Student: Which surface does this binder cover? The target is a bacterial DUF6974 domain-containing protein: MLINITIQTFISQNELELSVSRWDQVKHEHMPKLHNLGLERYTTSRIWNQKEKHQLAHIFEYKDQNSMEACLPIWGSIEKLWREKITNKTQSFRGVQIDCLDAADTDG

The starting minibinder is: MSAEERELLEYLMEALADYVEEELSDEENAENTYKYAVSLAIRLGLDEEDAEEFVGESIENIRESGLGYEEYFSEFAGEFIEKYRRYLRRRQ

Co-folded model of the target and the binder:
Amino acid sequence: MLINITIQTFISQNELELSVSRWDQVKHEHMPKLHNLGLERYTTSRIWNQKEKHQLAHIFEYKDQNSMEACLPIWGSIEKLWREKITNKTQSFRGVQIDCLDAADTDG
Amino acid sequence: MSAEERELLEYLMEALADYVEEELSDEENAENTYKYAVSLAIRLGLDEEDAEEFVGESIENIRESGLGYEEYFSEFAGEFIEKYRRYLRRRQ
């Protein structure tokens, strides 16, 4: 599994919340296709321990690199629409999963 | 200069510093930071062409200085802001 962690930084809390709200409005239009292309899980969190910053963490778990590459055009289209209304910086970190310990696995 | 304009200029200076650092490690992250810097310049009132020119020239100025970003802007923030104002005046 390939893991992409993207840190998204906004110029204000208001722009961060606009981004969250817009995604809530459109996510159902995009998620089925992304899942079919091999996005296994997508987690978004508000980062709270970075003083004076307005940041989201996005954690993408793809089946493999081909799946991530297949999803990139969809994310690219979404990002282009976002830049029309929202000013943000993104920084991505990508790695191959070498282990995954899940609480459900310990119970069988 | 308004408080909002000053804040955006500070974000832009930080983005330029991030770009210069990131281009040494990862081209994709650097490209995303470049696009962010251009979007900040557009928000500051430059059209797309001027924003790309201003951002590109600013990156080259930082690179040519041989200084770290903190040293560069501690000495040259005034020149950076004045250059921004010259770009803004082109449209008037």

Tutor: Mainly an exposed strand and its neighboring loops. The binder's second helix runs along target residues T87 to R94, while its first helix reaches target I11 and K89. All the structures and changes in binding we discuss come from computation, not experiment.

Student: What happens when the binder takes E7R and Y11I?

Tutor: This mutant ranks higher and becomes the parent sequence, the best so far, on which further mutations are made. E7 had no lasting contact, whereas R7 hydrogen-bonds to the backbone of target I11. The binder's new I11 only grazes that residue, but binder Y36 now rests against it. Either mutation could be responsible.

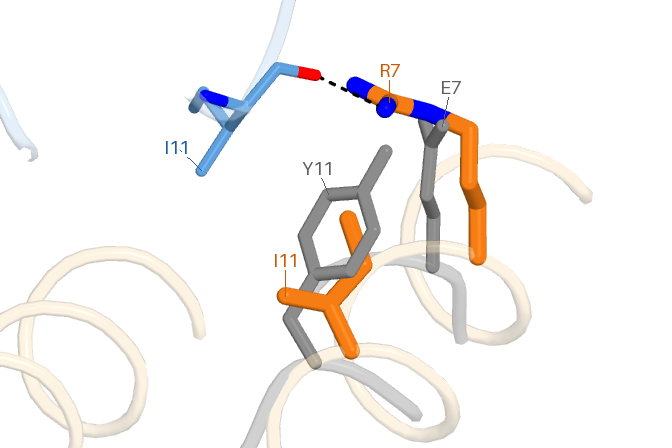
Y11I and E7R beside target I11, with old side chains gray, new ones orange and target residues blue. Here and below, any dashes link polar atoms that lie close in one sampled model; the discussion ignores those that don't recur across predictions.

Student: How about D18P, N29Q and L40Y?

Tutor: They are expected to hurt badly, and no reliable binding arrangement emerges. In the parent sequence, D18 pairs with target K89, N29 hydrogen-bonds to the backbone of target S92, and L40 lies against target T87. Proline removes a charge and tends to disrupt helices, making it a plausible culprit.

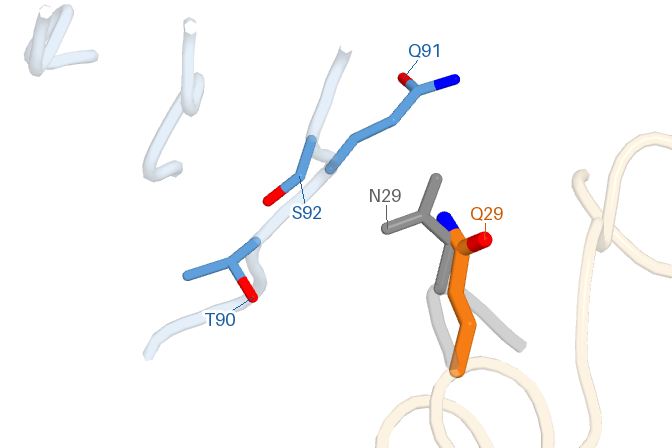
N29Q with target T90, Q91 and S92.

Student: And D18P with L8Y and I11L?

Tutor: That ranks far lower. Y8 and L11 both sit more snugly against target I11, but P18 cannot form the salt bridge to target K89, and binder E14 loses its bridge to target K53. The extra packing apparently cannot compensate.

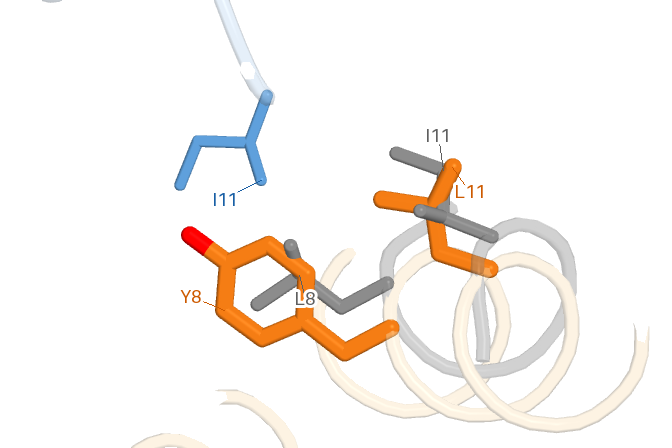
L8Y and I11L around target I11.

Student: What do R6E and N29D do?

Tutor: The pair is expected to hurt. Position 6 stays off the target. D29 hydrogen-bonds to target Q91 instead of the S92 backbone, while the binder's E14 and E22 lose their links to target K53 and Q91, respectively. That rearrangement may be the cost.

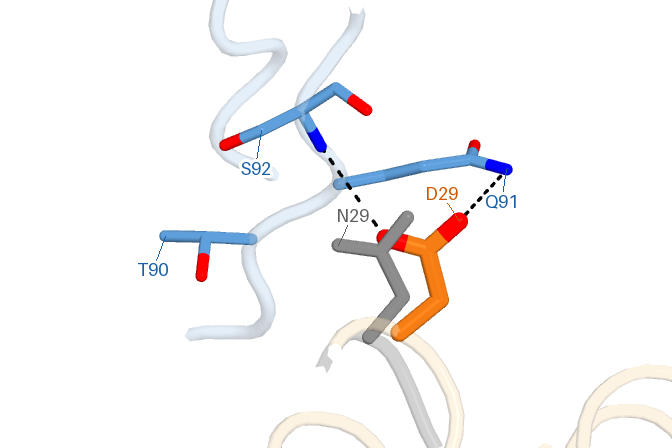
N29D alongside target T90, Q91 and S92.

Student: Suppose we take E14Y, E22Q and N32V.

Tutor: The mutant ranks much lower, with no trustworthy placement on the target. E14 and E22 supplied negative charges for target K53 and K89, and N32 hydrogen-bonded to target T90. Both charges disappear, and valine's side chain cannot hydrogen-bond, so several losses could contribute.

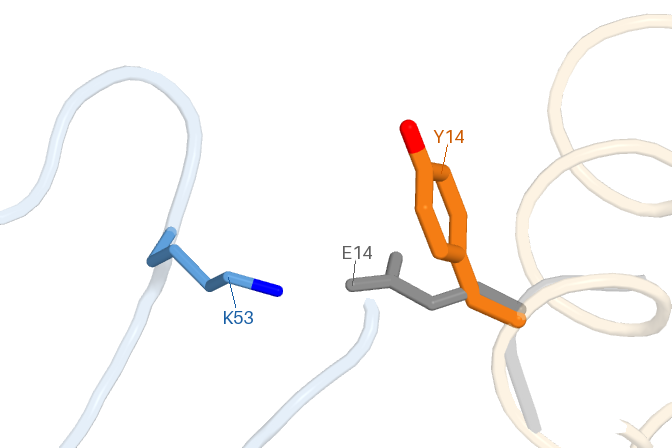
E14Y near target K53, with the mutant overlaid on the parent sequence's pose.

Student: What about K35R and R43Y, both in the second helix?

Tutor: Together they are expected to hurt a great deal. R35, like the lysine, leaves a positive charge beside target R83. Y43 still contacts target I11 but gives up arginine's salt bridge to target E15 and hydrogen bond to target T87. I suspect those losses matter most.

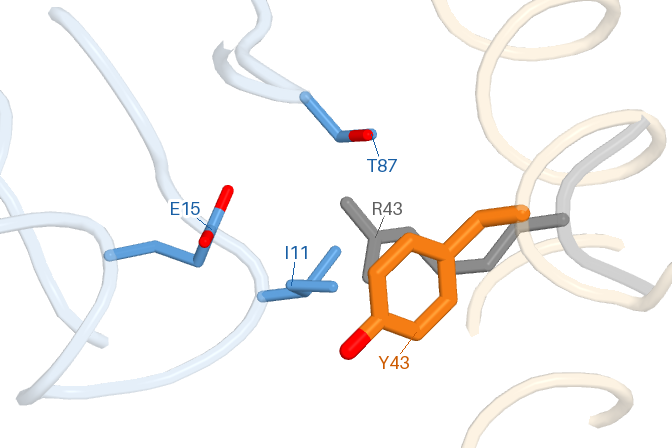
R43Y among target I11, E15 and T87.

Student: How do R7Y, N32I and R43H fare?

Tutor: They rank far lower, and the binder's position is uncertain. The original side chains hydrogen-bonded to the target's I11 backbone, T90 and T87, respectively. Histidine is also shorter than arginine and mostly neutral, so it is probably a poor partner for target E15.

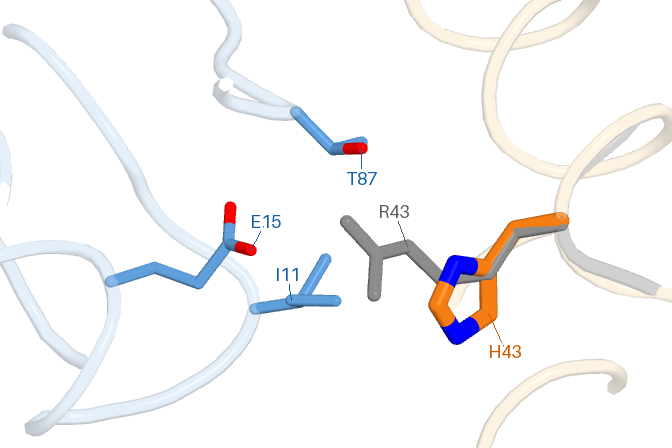
R43H with target I11, E15 and T87, the mutant superimposed on the parent sequence's pose.

Student: L8V, D18E and R43K all keep their chemical class. What is the result?

Tutor: They are expected to hurt severely. V8 no longer reaches target I11, and E18 keeps the bridge to target K89. K43 still pairs with target E15 but loses the hydrogen bond to target T87. Binder E14 and E22 also lose their salt bridges. Preserving charge evidently need not preserve the surrounding network.

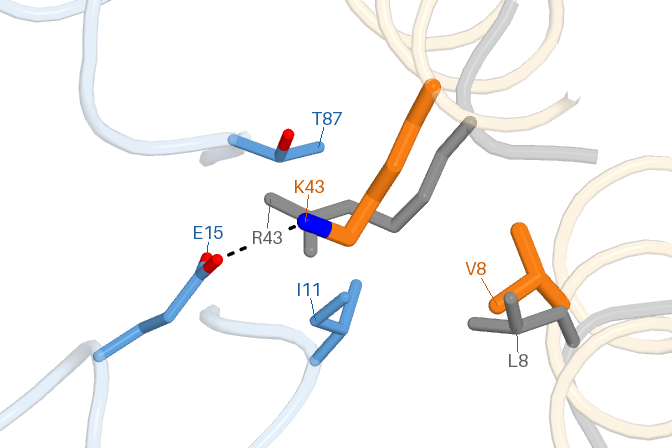
R43K and L8V with target I11, E15 and T87.

Student: What comes of Y36F, S39A and L40F?

Tutor: A much lower rank. F36 extends its contacts to target T9 and F10, A39 brushes target I11 and T87, and F40 shifts from target T87 to I11. Meanwhile, binder R7 loses its backbone hydrogen bond and E22 lets go of target K89 and Q91. Broader hydrophobic contact may come at the expense of polar fit.

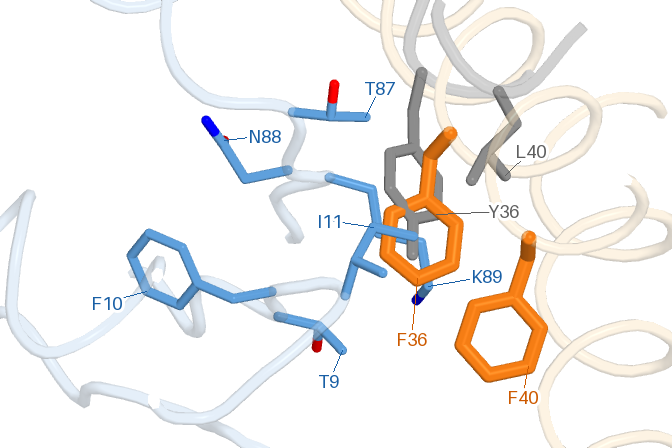
Y36F and L40F with target T9, F10, I11, T87, N88 and K89.

Student: And N29D paired with K35N?

Tutor: That is expected to hurt. N35 removes the positive charge near target R83, but also most of the contact with it. D29 keeps the bond to the target S92 backbone this time. Binder N32 engages target T90 more fully, while E22 loses its bond to target Q91. These mixed changes leave the cause unclear.

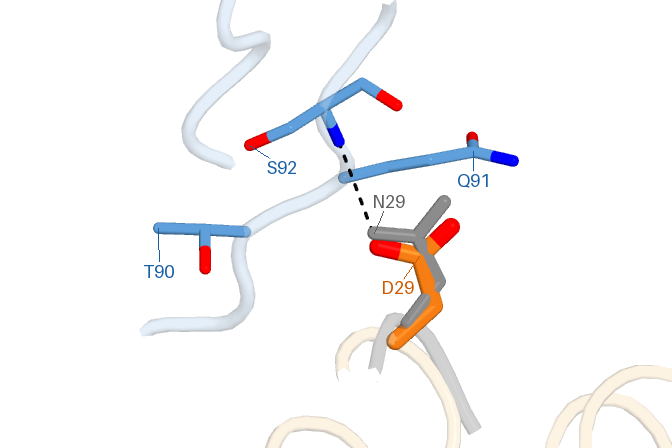
N29D next to target T90, Q91 and S92.

Student: What if D18E, N29D and R43K come together?

Tutor: The combination ranks far lower. E18 holds target K89, and D29 trades the target S92 backbone for Q91. Again K43 keeps target E15 but lacks the bond to T87, and binder E14 separates from target K53. Arginine's branched tip may serve E15 and T87 together in a way lysine's cannot.

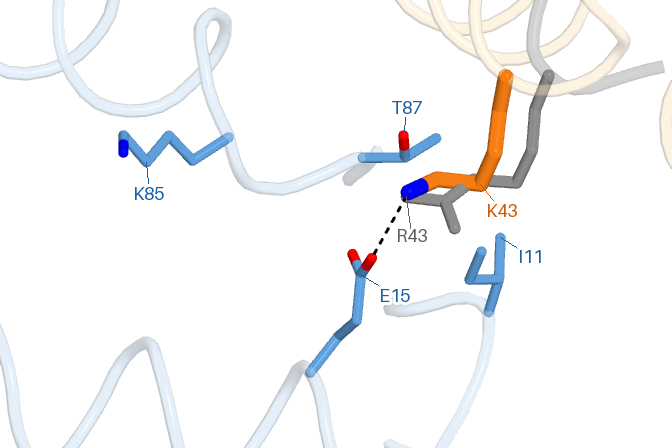
R43K with target I11, E15, K85 and T87.

Student: How does the binder respond to E10D, I11A and L40I?

Tutor: Its rank is essentially unchanged, so the parent sequence stays. Position 10 is off the interface, and A11 skims target I11 much as isoleucine did. I40 contacts target I11 instead of T87. Binder R7 swaps its hydrogen bond for packing, and T33 gains a bond to target K89, so gains and losses may balance.

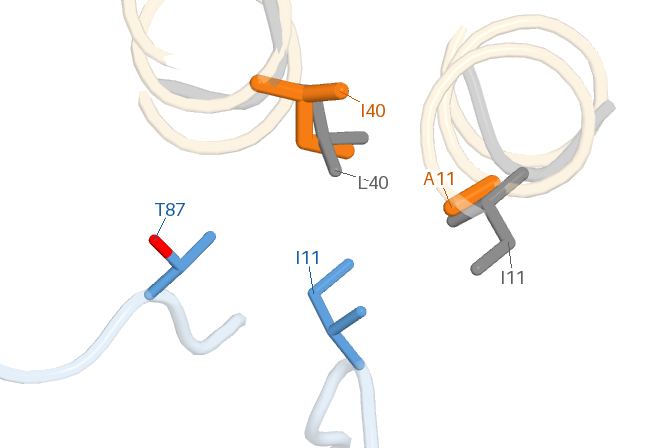
L40I and I11A near target I11 and T87.

Student: What about I11E, E22R and N29S?

Tutor: These are expected to hurt greatly, and the complex has no dependable model. In the parent sequence's arrangement, E11 would put a charge by the hydrophobic target I11, and R22 would face the like-charged target K89. Serine might also fall short of the target S92 backbone.

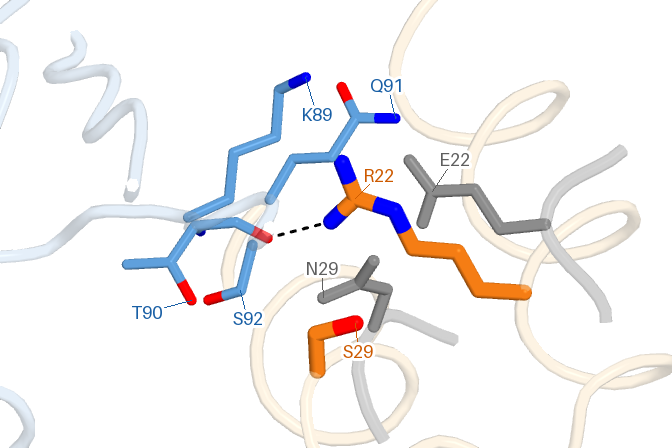
E22R and N29S with target K89, T90, Q91 and S92.

Student: And E22K, N29M and L40Y?

Tutor: This mutant ranks much lower and docks differently. K22 bonds to the target T90 backbone instead of pairing with K89. M29 leaves target Q91 and S92 for K89 and T90, and Y40 leaves target T87 for the E52 backbone. Reversing the charge at 22 may help dislodge the original arrangement.

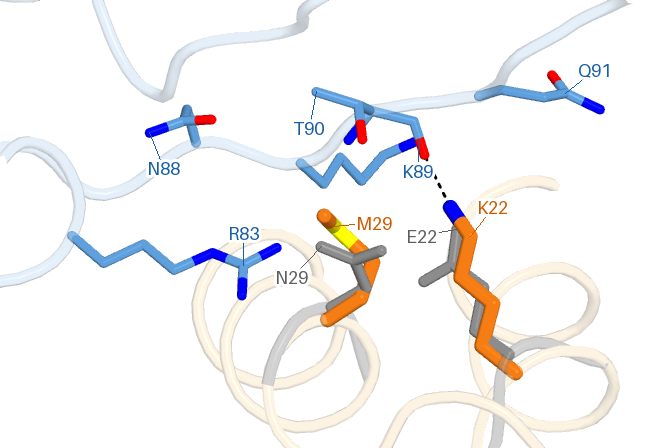
N29M and E22K with target R83, N88, K89, T90 and Q91, the old binder overlaid on the new pose.

Student: What follows from N32S, L40I and I62V?

Tutor: They are expected to help, and all join the parent sequence. N32 already hydrogen-bonded to target T90, but S32 engages its backbone too, although binder E22 loses its bond to target Q91. I40 moves from target T87 to I11, and position 62 is away from the interface. Since L40I appeared in a neutral mutant, serine's close fit is a tempting explanation, though unproven.

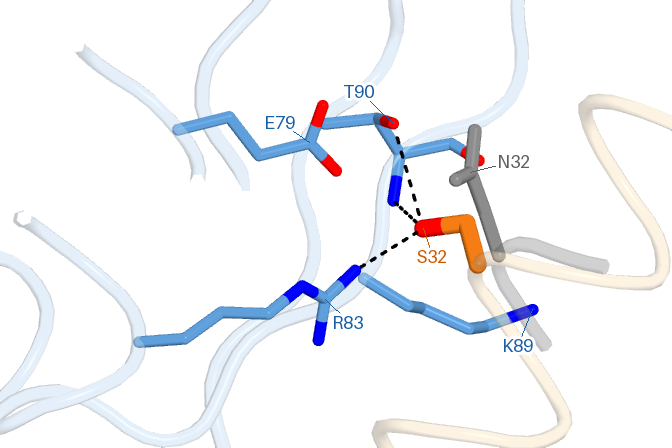
N32S with target E79, R83, K89 and T90.

Student: On that background, how do L8V and I40M compare?

Tutor: They rank lower. M40 contacts target I11 as isoleucine did, and binder E22 regains target Q91, but V8 loses leucine's light touch on target I11. A shorter side chain at 8 or a more flexible one at 40 could weaken that hydrophobic patch.

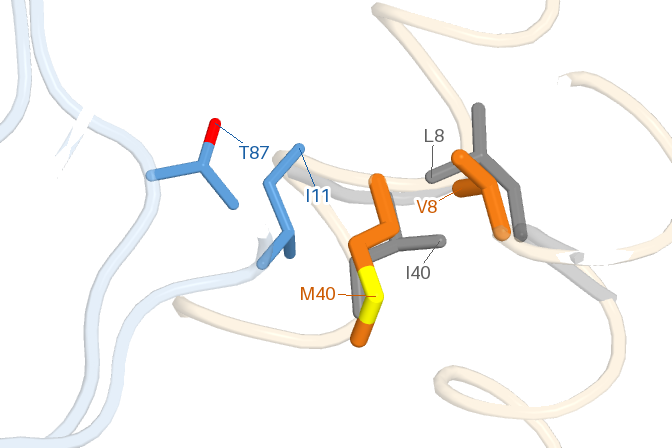
I40M and L8V near target I11 and T87.

Student: What about L24P, D26S and S39N?

Tutor: This mutant ranks higher and is the new parent sequence. Positions 24 and 26, at the end of the first helix and in the following loop, stay clear of the target. S39 rested against target T87, whereas N39 only brushes T87 and R83. Binder E22 recovers its bond to target Q91. The contacts explain little, though the turn between the helices might benefit.

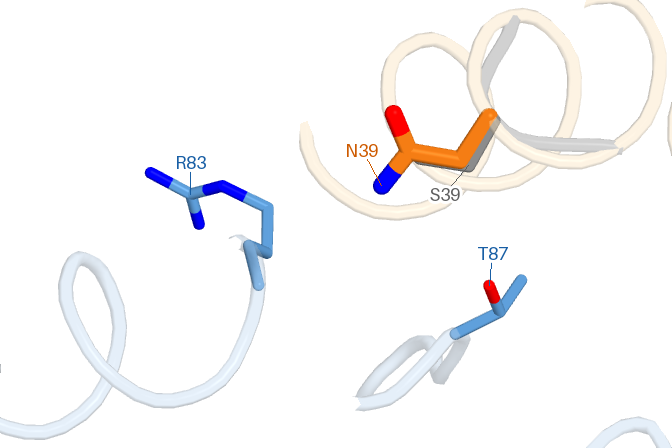
S39N between target R83 and T87.

Student: And D18E, N29D and I40L?

Tutor: They are expected to make little difference, so none is kept. E18 and D29 preserve the contacts of the residues they replace, and L40 returns from target I11 to T87. Binder N39 gains a bond to the target R83 backbone, while L8, I11 and E22 lose contacts. D18E and N29D can thus be tolerated, which strengthens the suspicion against R43K earlier.

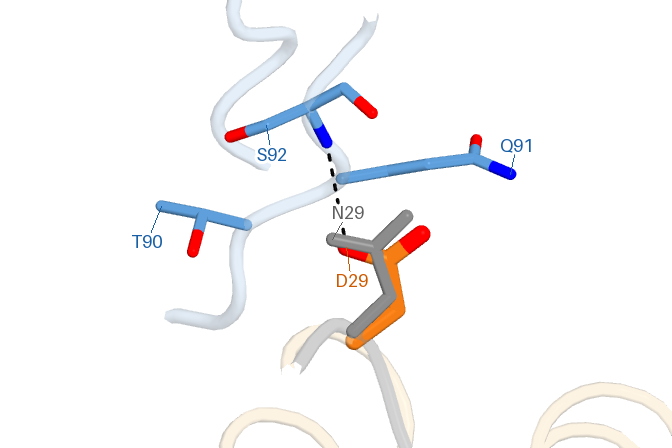
N29D facing target T90, Q91 and S92.

Student: Which design comes out best overall?

Tutor: The one carrying E7R, Y11I, L24P, D26S, N32S, S39N, L40I and I62V. It ranks far higher than the start, with a confidently predicted interface. Its sequence is: MSAEERRLLEILMEALADYVEEEPSSEENAESTYKYAVNIAIRLGLDEEDAEEFVGESIENVRESGLGYEEYFSEFAGEFIEKYRRYLRRRQ

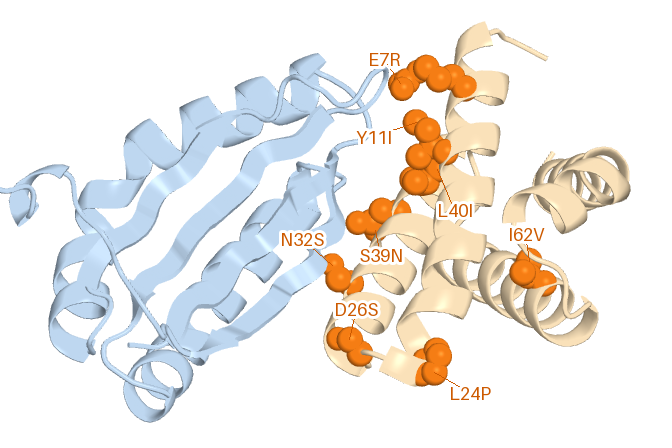
The whole final complex, with the target pale blue, the binder pale orange and side chains that differ from the start as orange spheres.

Student: So what does this target want from a binder?

Tutor: The predictions favor acidic residues at binder positions 14, 18 and 22, facing target K53 and K89, with binder E28 retained opposite target R94. Along the strand, they favor small polar side chains at 29 and 32 that can hydrogen-bond to target S92 and T90, and Y36 lying across target T87 to K89.

Around target I11, they favor aliphatic residues at binder positions 8, 11 and 40, with R7 reaching the backbone. Binder R43 looks especially valuable, joining target I11, E15 and T87, and every mutant replacing it ranks far lower.

They argue against proline at 18, positive charge at 22, aromatic residues at 40 and trading polar links for extra hydrophobic contact. Because the mutations came in groups, each single-position preference remains an inference.